The target was an HhH-GPD domain-containing protein from the alga Emiliania huxleyi, possibly a single domain of the full protein. The site in question combined helices and loops, with a largely hydrophobic surface bordered by polar groups.

Target sequence: PKQEEGGCGSRHLVLDALVGTILSQNTTDVQSHRSFAALKQAFPTWEMVRTSPPAAIEAVIKSCGLAETKTARVQAILQLLHDERGECSLEHLREASDEAVKRVLGSYKGVGAKTISCVLMFCLKRFDFPVDTHVWKIALALNWVPKAATRDQTYEHLNAKVPDEIKYALHVLLVKHGK

Starting 64-residue minibinder: QPPKLTIEEAKAMIEEAIRTGNPDMYLEGMKQLSLHEPDRPREHWFEVAKFLKQQADIKEAANQ

In silico complex, binder last:
């Protein structure tokens, strides 16, 4: 199966996804993708971005808007990573719990719940499809699972089968239908 | 349980249920189709979401 494609989901690295999402704030998808591409072209490593004068970064990402604010946020994150871990990388988050990811990302200035959700869902692939009694009964009725399936077995099956991009919407609709 | 309808008959039932907004017919058609295709294709889940949205819209309009 293909990796999900959202604003941050086309990137292989967690830090790429985070920065791409920061650049997408208050702008269009086209402008943010163009700015991110220009940034990577001009500064191939995150260490170069960390150590470059802010004005140089700002000039490259100007088209996405709020370049001074976005540059300051990105460089601050990179400096914290360098100071704490000795490298500009967030790859260790792939092994971290959802709560640890939220805690780490939430500690960064300007990184709020929307940005965190984007990284979790589209980069780290932390999609969930909860199964309550209503969803379970519908799943049985539609033969999504065998008649003997427990609610927990139904949860495991549907989480594996329902496409990630519609897990939230389908869950809401199933619960609404059951009411 | 062996299917009582062919694949084409089940699909026709589903199409009619969508046309008439009939959830009981939709459920039966989907159940019959599942007996032929136990591992559902990706499109299945999108189609279910669309029908549920249709049903929610009908219910909301009825509450006007």
């Amino acid at each position: 199966p293909k990796q999900e494609e959202g604003g941050c989901g086309s990137r292989h690295l967690v830090l790429d996804a985070l920065v791409g999402t920061i650049l997408s704030q208050n702008t269009t998808d086209v402008q943010s993708h163009r700015s991110f591409a220009a940034l990577k072209q001009a500064f191939p490593t995150w260490e170069m971005v960390r150590t470059s004068p802010p004005a140089a970064i700002e000039a490259v990402i100007k088209s996405c808007g709020l370049a001074e604010t976005k540059t300051a946020r990105v460089q601050a994150i990179l400096q914290l990573l360098h100071d704490e871990r000795g490298e500009c990388s967030l790859e260790h988050l792939r092994e971290a719990s959802d709560e640890a990811v939220k805690r780490v990302l939430g500690s960064y200035k300007g990184v709020g719940a929307k940005t965190i959700s984007c990284v979790l869902m589209f980069c780290l692939k932390r999609f969930d499809f909860p199964v309550d009694t209503h969803v379970w009964k519908i799943a049985l009725a539609l033969n999504w699972v065998p008649k003997a399936a427990t609610r927990d077995q139904t949860y495991e099956h549907l989480n594996a089968k329902v496409p990630d991009e519609i897990k939230y919407a389908l869950h809401v609709l199933l619960v609404k239908h059951g009411k | 349980q062996p299917p009582k309808l062919t694949i084409e008959e089940a699909k026709a039932m589903i199409e009619e249920a969508i046309r008439t907004g009939n959830p009981d017919m939709y459920l039966e058609g989907m159940k019959q189709l599942s007996l032929h295709e136990p591992d559902r294709p990706r499109e299945h889940w999108f189609e279910v979401a669309k029908f549920l949205k249709q049903q929610a819209d009908i219910k909301e309009a009825a509450n006007q």

All structures and binding effects described here were computed with a model, not measured. Replacements were always made in the binder, and residues numbered above 100 belong to the target.

At the outset, binder helix 2 lay against the target's Ala141, Leu142 and Asn143. Helix 3 covered Trp144, the stretch from Leu158 to Ile166, and a helical face bearing Leu173, Leu174 and His177. Each mutant was built on, and compared with, the best design up to that point, called the current lead.

The first mutant combined Asp39Glu, at a loop position with no steady target contact, and Val48Ile, where the helix 3 valine packed on the target's Trp144. It scored below the starting design. The model could not place it confidently on the target. Each replacement added just one carbon, and the responsibility could not be pinned on either.

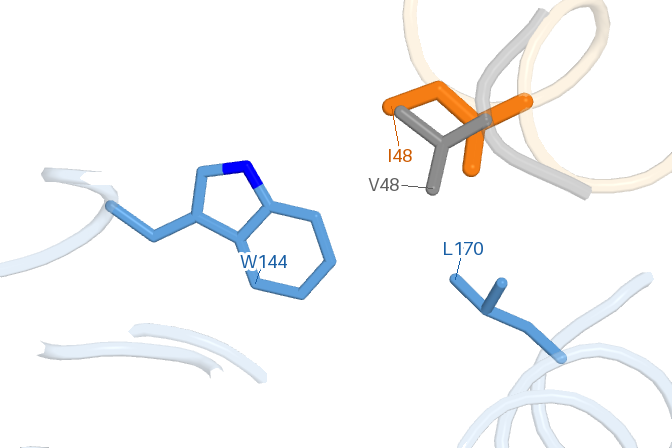
Val48Ile beside target Trp144 and Leu170, with the old side chain in gray, the new one in orange and target residues in blue. These views use one predicted model apiece and draw its polar contacts as dashes; the text counts only contacts that most of the models share.

Lys31Glu and Lys53Ser came next. Lys31 in helix 2 only grazed Ala141 and Asn143, while Lys53 in helix 3 rested on Leu173. The pair was predicted to diminish binding sharply, and no reliable pose emerged. A lysine's carbon chain can cover a leucine in a way that serine cannot, though the charge reversal at position 31 may have mattered as much.

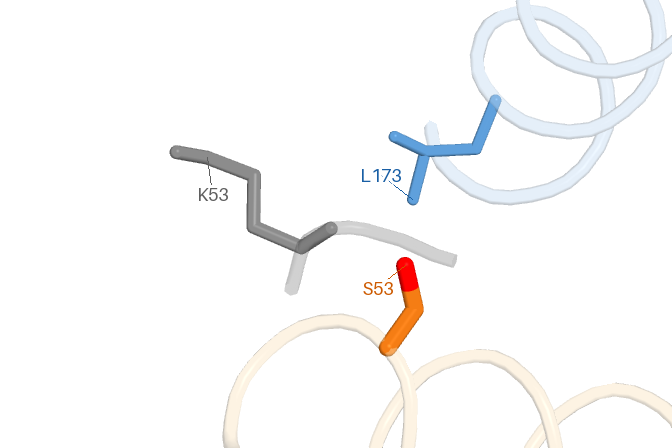
Lys53Ser near target Leu173, with the mutant laid onto the earlier design's pose.

Another mutant paired Lys31Ala, at that same lightly touching lysine, with Pro41Gln, at a helix 3 proline that had no lasting contact. It was computed to be favorable and became the current lead. Ala31 packed on Leu142, and its backbone hydrogen-bonded to Asn143. Gln41 lay against Trp144 and formed hydrogen bonds to that residue's backbone and to His157.

Elsewhere, binder Leu27 reached His177, Leu35 met Asn143, and Ser34 bonded to the Leu142 backbone, while Arg40 lost its two hydrogen bonds and Arg42 its salt bridge to Glu165. The smaller alanine probably let helix 2 settle closer while glutamine supplied a polar anchor, but their contributions were not separated.

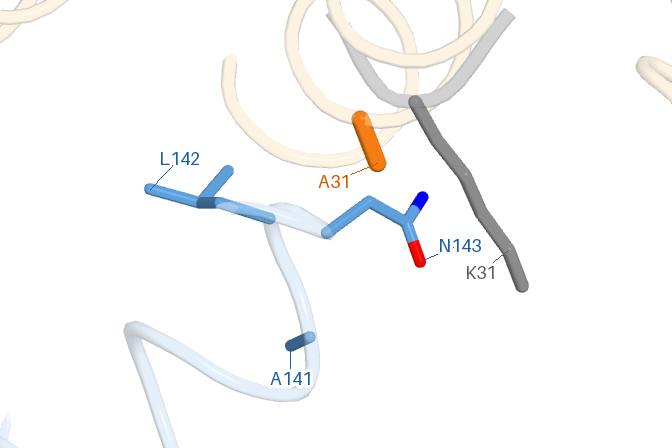
Lys31Ala with target Ala141, Leu142 and Asn143.

On this lead, Ser34Tyr replaced the serine bonded to the Leu142 backbone, and Val48Asn replaced the valine on Trp144. The mutant scored far below the current lead and had no dependable binding pose. Tyrosine may have been too bulky so near the target's main chain, and asparagine would have put a polar amide against a largely nonpolar ring.

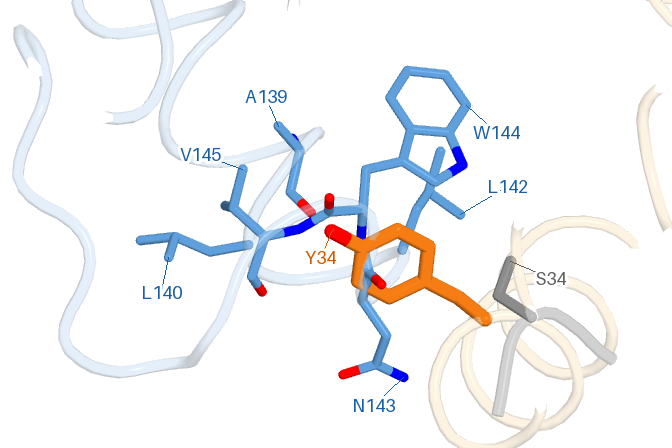
Ser34Tyr among target Ala139, Leu140, Leu142, Asn143, Trp144 and Val145, with the mutant superimposed on the earlier design's pose.

Leu52Val shortened a helix 3 side chain lying on Leu173, and was accompanied by Glu60Ser at a position without steady contact. Together they were expected to reduce affinity greatly. The model again found no convincing placement. Valine has less reach than leucine and suits helices less well, which may explain the result, although Glu60Ser could have contributed.

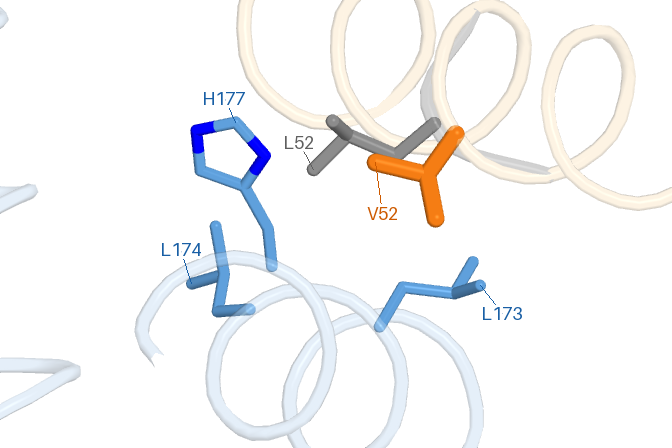
Leu52Val with target Leu173, Leu174 and His177, the mutant overlaid on the earlier design's pose.

Asn22Asp altered a loop residue that did not engage the target, and Phe46Tyr altered a helix 3 ring packed on Pro163, Glu165 and Ile166. This combination was predicted to boost binding, and both replacements were carried forward. Tyr46 kept all the packing and added a hydrogen bond to Glu165, while Asp22 still made no steady contact. A hydroxyl suits a ring lying where hydrophobic surface meets a carboxylate, so tyrosine was the likelier contributor, though it was not tested alone.

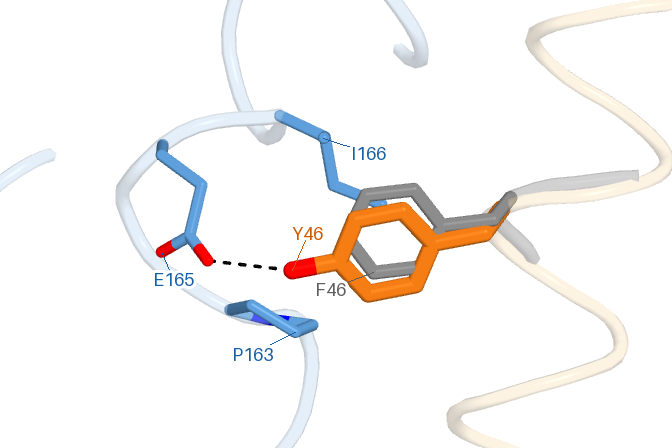
Phe46Tyr against target Pro163, Glu165 and Ile166.

In the next mutant, Leu35Phe changed the helix 2 residue on Asn143, and Leu52Gln changed the one now touching both Leu173 and His177. The pair was computed to be strongly unfavorable. Phe35 still met Asn143, but Gln52 left His177 and lay on Ala169, Val172 and Leu173. Binder Asp24 picked up His177 and the Gly178 backbone, while Ala31 lost its hydrogen bond and Val48 lost Trp144. The binder appeared to have shifted, perhaps because a polar glutamine could not hold leucine's place.

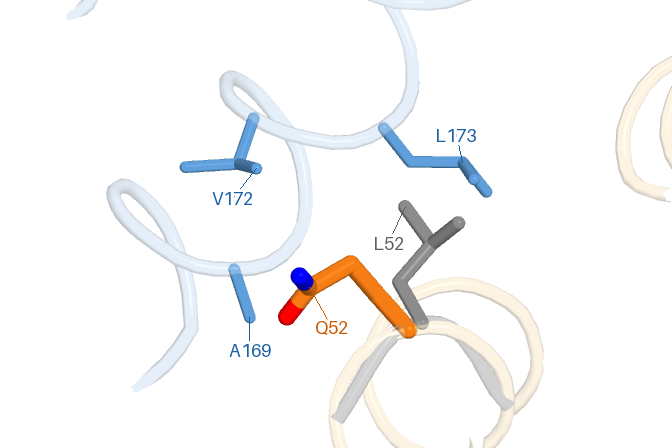
Leu52Gln with target Ala169, Val172 and Leu173, the old binder laid onto the new pose.

Ser34Asn was tried by itself, at the serine that hydrogen-bonded to the Leu142 backbone. Predicted binding was greatly diminished. Asn34 bonded to the backbone of Asn143 instead, so simply having a hydrogen bond was not enough. Taken with the tyrosine mutant, this suggested that the position had room only for a short side chain.

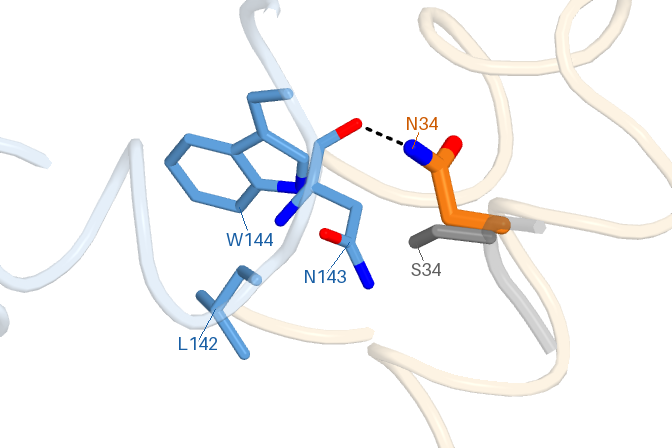
Ser34Asn beside target Leu142, Asn143 and Trp144.

Leu52Pro, also a lone replacement, returned to the leucine on Leu173 and His177. It scored far below the current lead, and its position on the target was uncertain. Proline lacks both leucine's reach and the backbone NH that a helix relies on, so it probably disturbed helix 3 as well as the contact.

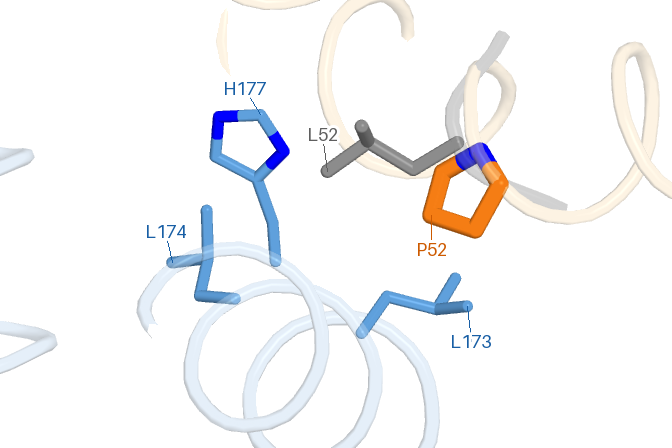
Leu52Pro near target Leu173, Leu174 and His177, with the mutant placed on the earlier design's pose.

Leu27Phe and Gln41Tyr introduced two aromatic rings. Leu27 in helix 2 had packed on Leu142 and His177, and Gln41 had bridged Trp144 and His157. A large reduction in affinity was expected from this mutant. Phe27 kept its neighbors and added Ile138, and binder Pro23, Val48 and Leu52 gained packing on His177, Leu142 and Leu174, respectively. However, Tyr41 made no steady contact, and Leu35 left Asn143. The extra packing apparently could not make up for losing the glutamine's hydrogen bonds.

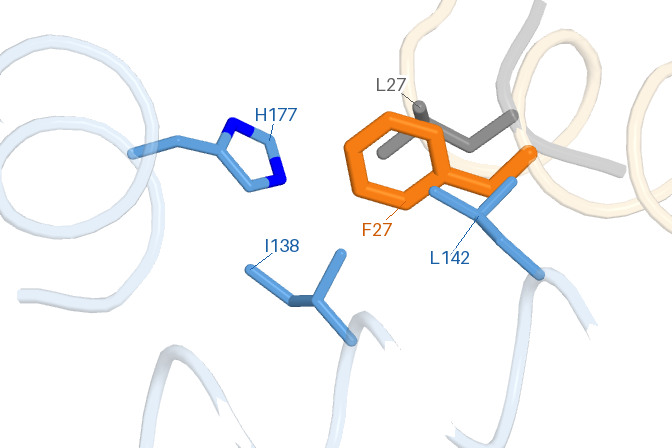
Leu27Phe with target Ile138, Leu142 and His177.

Ala31Gly removed the methyl group on Leu142, and Arg42Trp replaced a helix 3 arginine lying on Pro163. The mutant was computed to be highly unfavorable, with no trustworthy pose. Glycine could have cost both packing and helix stability, while tryptophan put a bulky, uncharged ring near the acidic Glu165. Either might have been responsible.

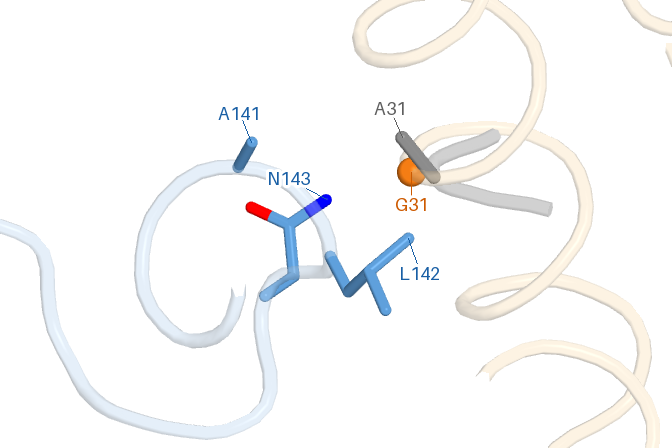
Ala31Gly beside target Ala141, Leu142 and Asn143, with the mutant superimposed on the earlier design's pose.

Trp45Phe changed only the helix 3 residue nestled among Trp144, Leu158, Lys161, Val162, Pro163 and Leu170. It was expected to enhance affinity and took over as the current lead. Phe45 touched the same target residues, so the contacts alone did not explain the gain. The smaller ring may have fitted this mostly nonpolar pocket more comfortably, with no indole NH to bury.

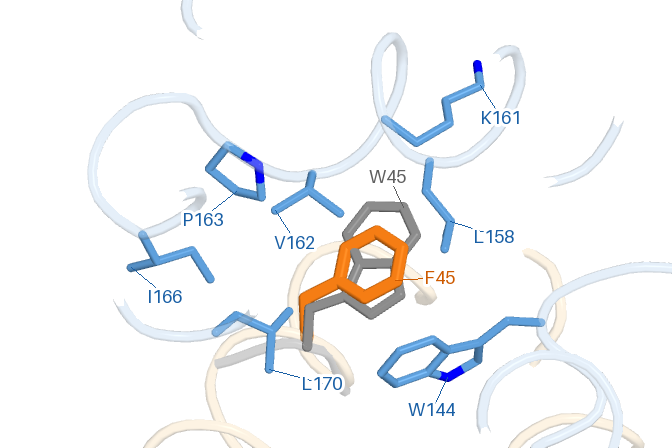
Trp45Phe among target Trp144, Leu158, Lys161, Val162, Pro163, Ile166 and Leu170.

Leu27Trp enlarged the residue on Leu142 and His177, while Tyr46Trp enlarged the one that packed on Pro163, Glu165 and Ile166 and bonded to Glu165. This mutant scored below the current lead. Trp27 added Ile138 and a hydrogen bond to His177, but Trp46 lost both Pro163 and the bond to Glu165. The losses at position 46 plausibly outweighed the additions, though a cost from bulk at position 27 could not be excluded.

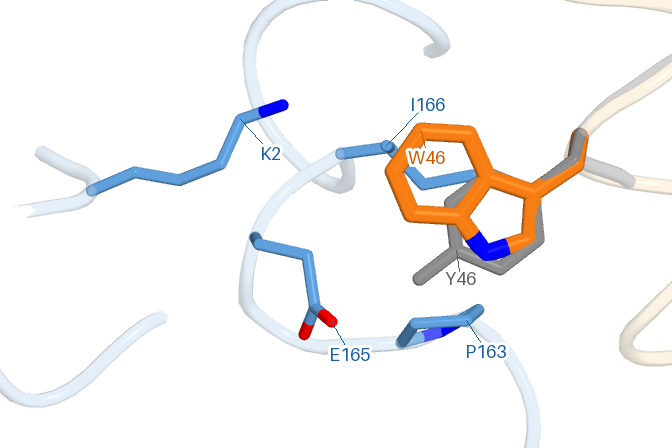
Tyr46Trp with target Lys2, Pro163, Glu165 and Ile166.

Phe45Leu, made alone, revisited the pocket between Trp144 and Pro163. It was predicted to diminish binding substantially. Leu45 retained Trp144, Lys161 and Val162 but no longer reached Leu158, Pro163 or Leu170. Since both aromatic residues had spanned the pocket, leucine was probably too small to fill it.

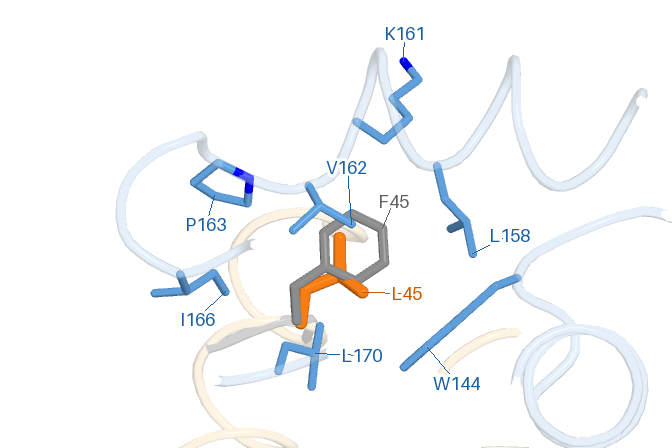
Phe45Leu among target Trp144, Leu158, Lys161, Val162, Pro163, Ile166 and Leu170.

Val48His and Lys53Asp changed the helix 3 residues lying on Trp144 and Leu173, respectively. The mutant scored far below the current lead. His48 packed on Leu142 as well as Trp144, whereas Asp53 hardly reached Leu173. A polar ring in nonpolar surroundings and a short carboxylate beside a leucine were both plausible liabilities.

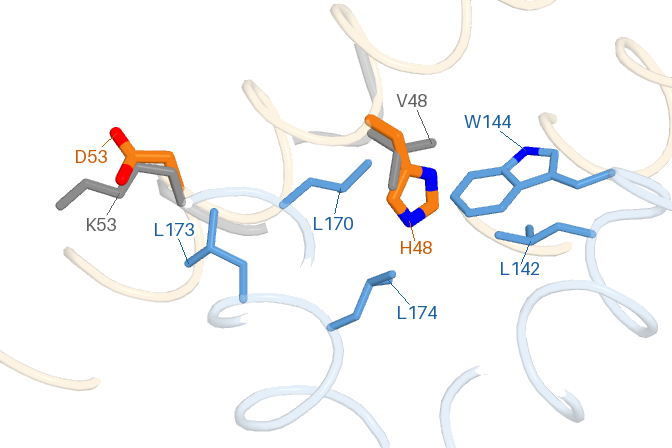
Val48His and Lys53Asp with target Leu142, Trp144, Leu170, Leu173 and Leu174.

Gln41Ile replaced the glutamine linking Trp144 and His157, and Lys53Tyr replaced the lysine on Leu173. The combination was computed to be unfavorable. Ile41 still packed on Trp144 and Tyr53 on Leu173, but both hydrogen bonds from position 41 were gone. As with Gln41Tyr, their loss was the likeliest cause, although neither mutant isolated it.

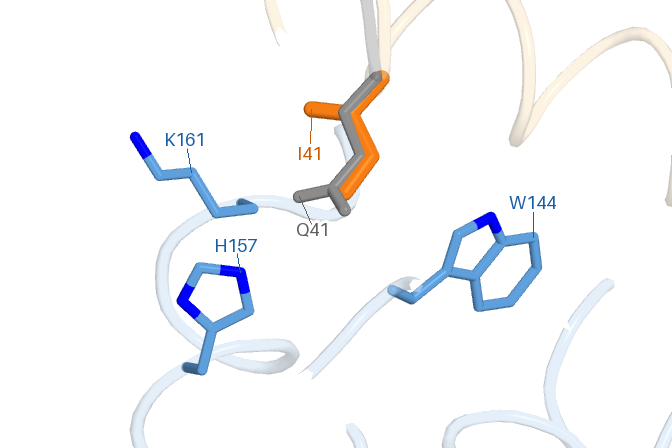
Gln41Ile beside target Trp144, His157 and Lys161.

The best design overall was therefore the lead produced by Trp45Phe, which also carried Asn22Asp, Lys31Ala, Pro41Gln and Phe46Tyr. It scored far above the starting design, and its interface was predicted with confidence. In that structure, binder Arg42 again formed its salt bridge with Glu165, and Ala49 packed on Leu170.

Final sequence: QPPKLTIEEAKAMIEEAIRTGDPDMYLEGMAQLSLHEPDRQREHFYEVAKFLKQQADIKEAANQ

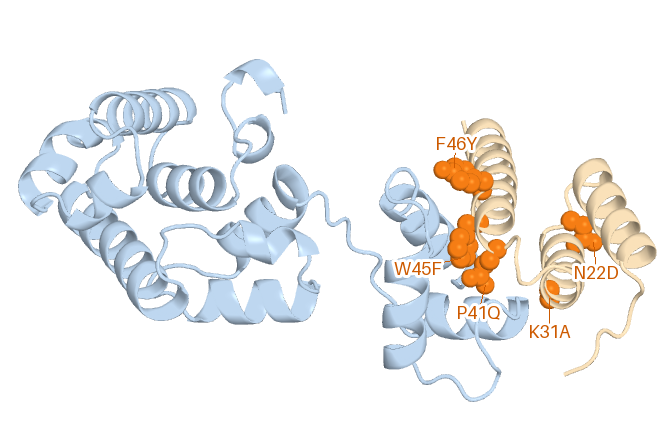
The whole final complex, with the target in pale blue, the binder in pale orange and side chains that differ from the start as orange spheres.

For this target, the predictions favored an aromatic residue at binder position 45, with phenylalanine ahead of tryptophan in the pocket lined by Trp144, Leu158, Val162, Pro163 and Leu170. Around it they favored residues that pack and make polar contacts at once: Gln41 at Trp144 and His157, and Tyr46 and Arg42 at Pro163 and Glu165. Helix 2 did best with small Ala31 and Ser34 against Leu142 and Asn143, flanked by Leu27 and Leu35. Along helix 3, Val48 on Trp144, Leu52 on Leu173 and His177, and the long chain of Lys53 on Leu173 were never bettered.

The clearest things to avoid, each computed as a single replacement, were leucine at 45, asparagine at 34 and proline at 52. Paired replacements argued more tentatively against polar residues at 48 and 52, short ones at 53, glycine or glutamate at 31, large rings at 27, and giving up the hydrogen bonds at 41 and 46.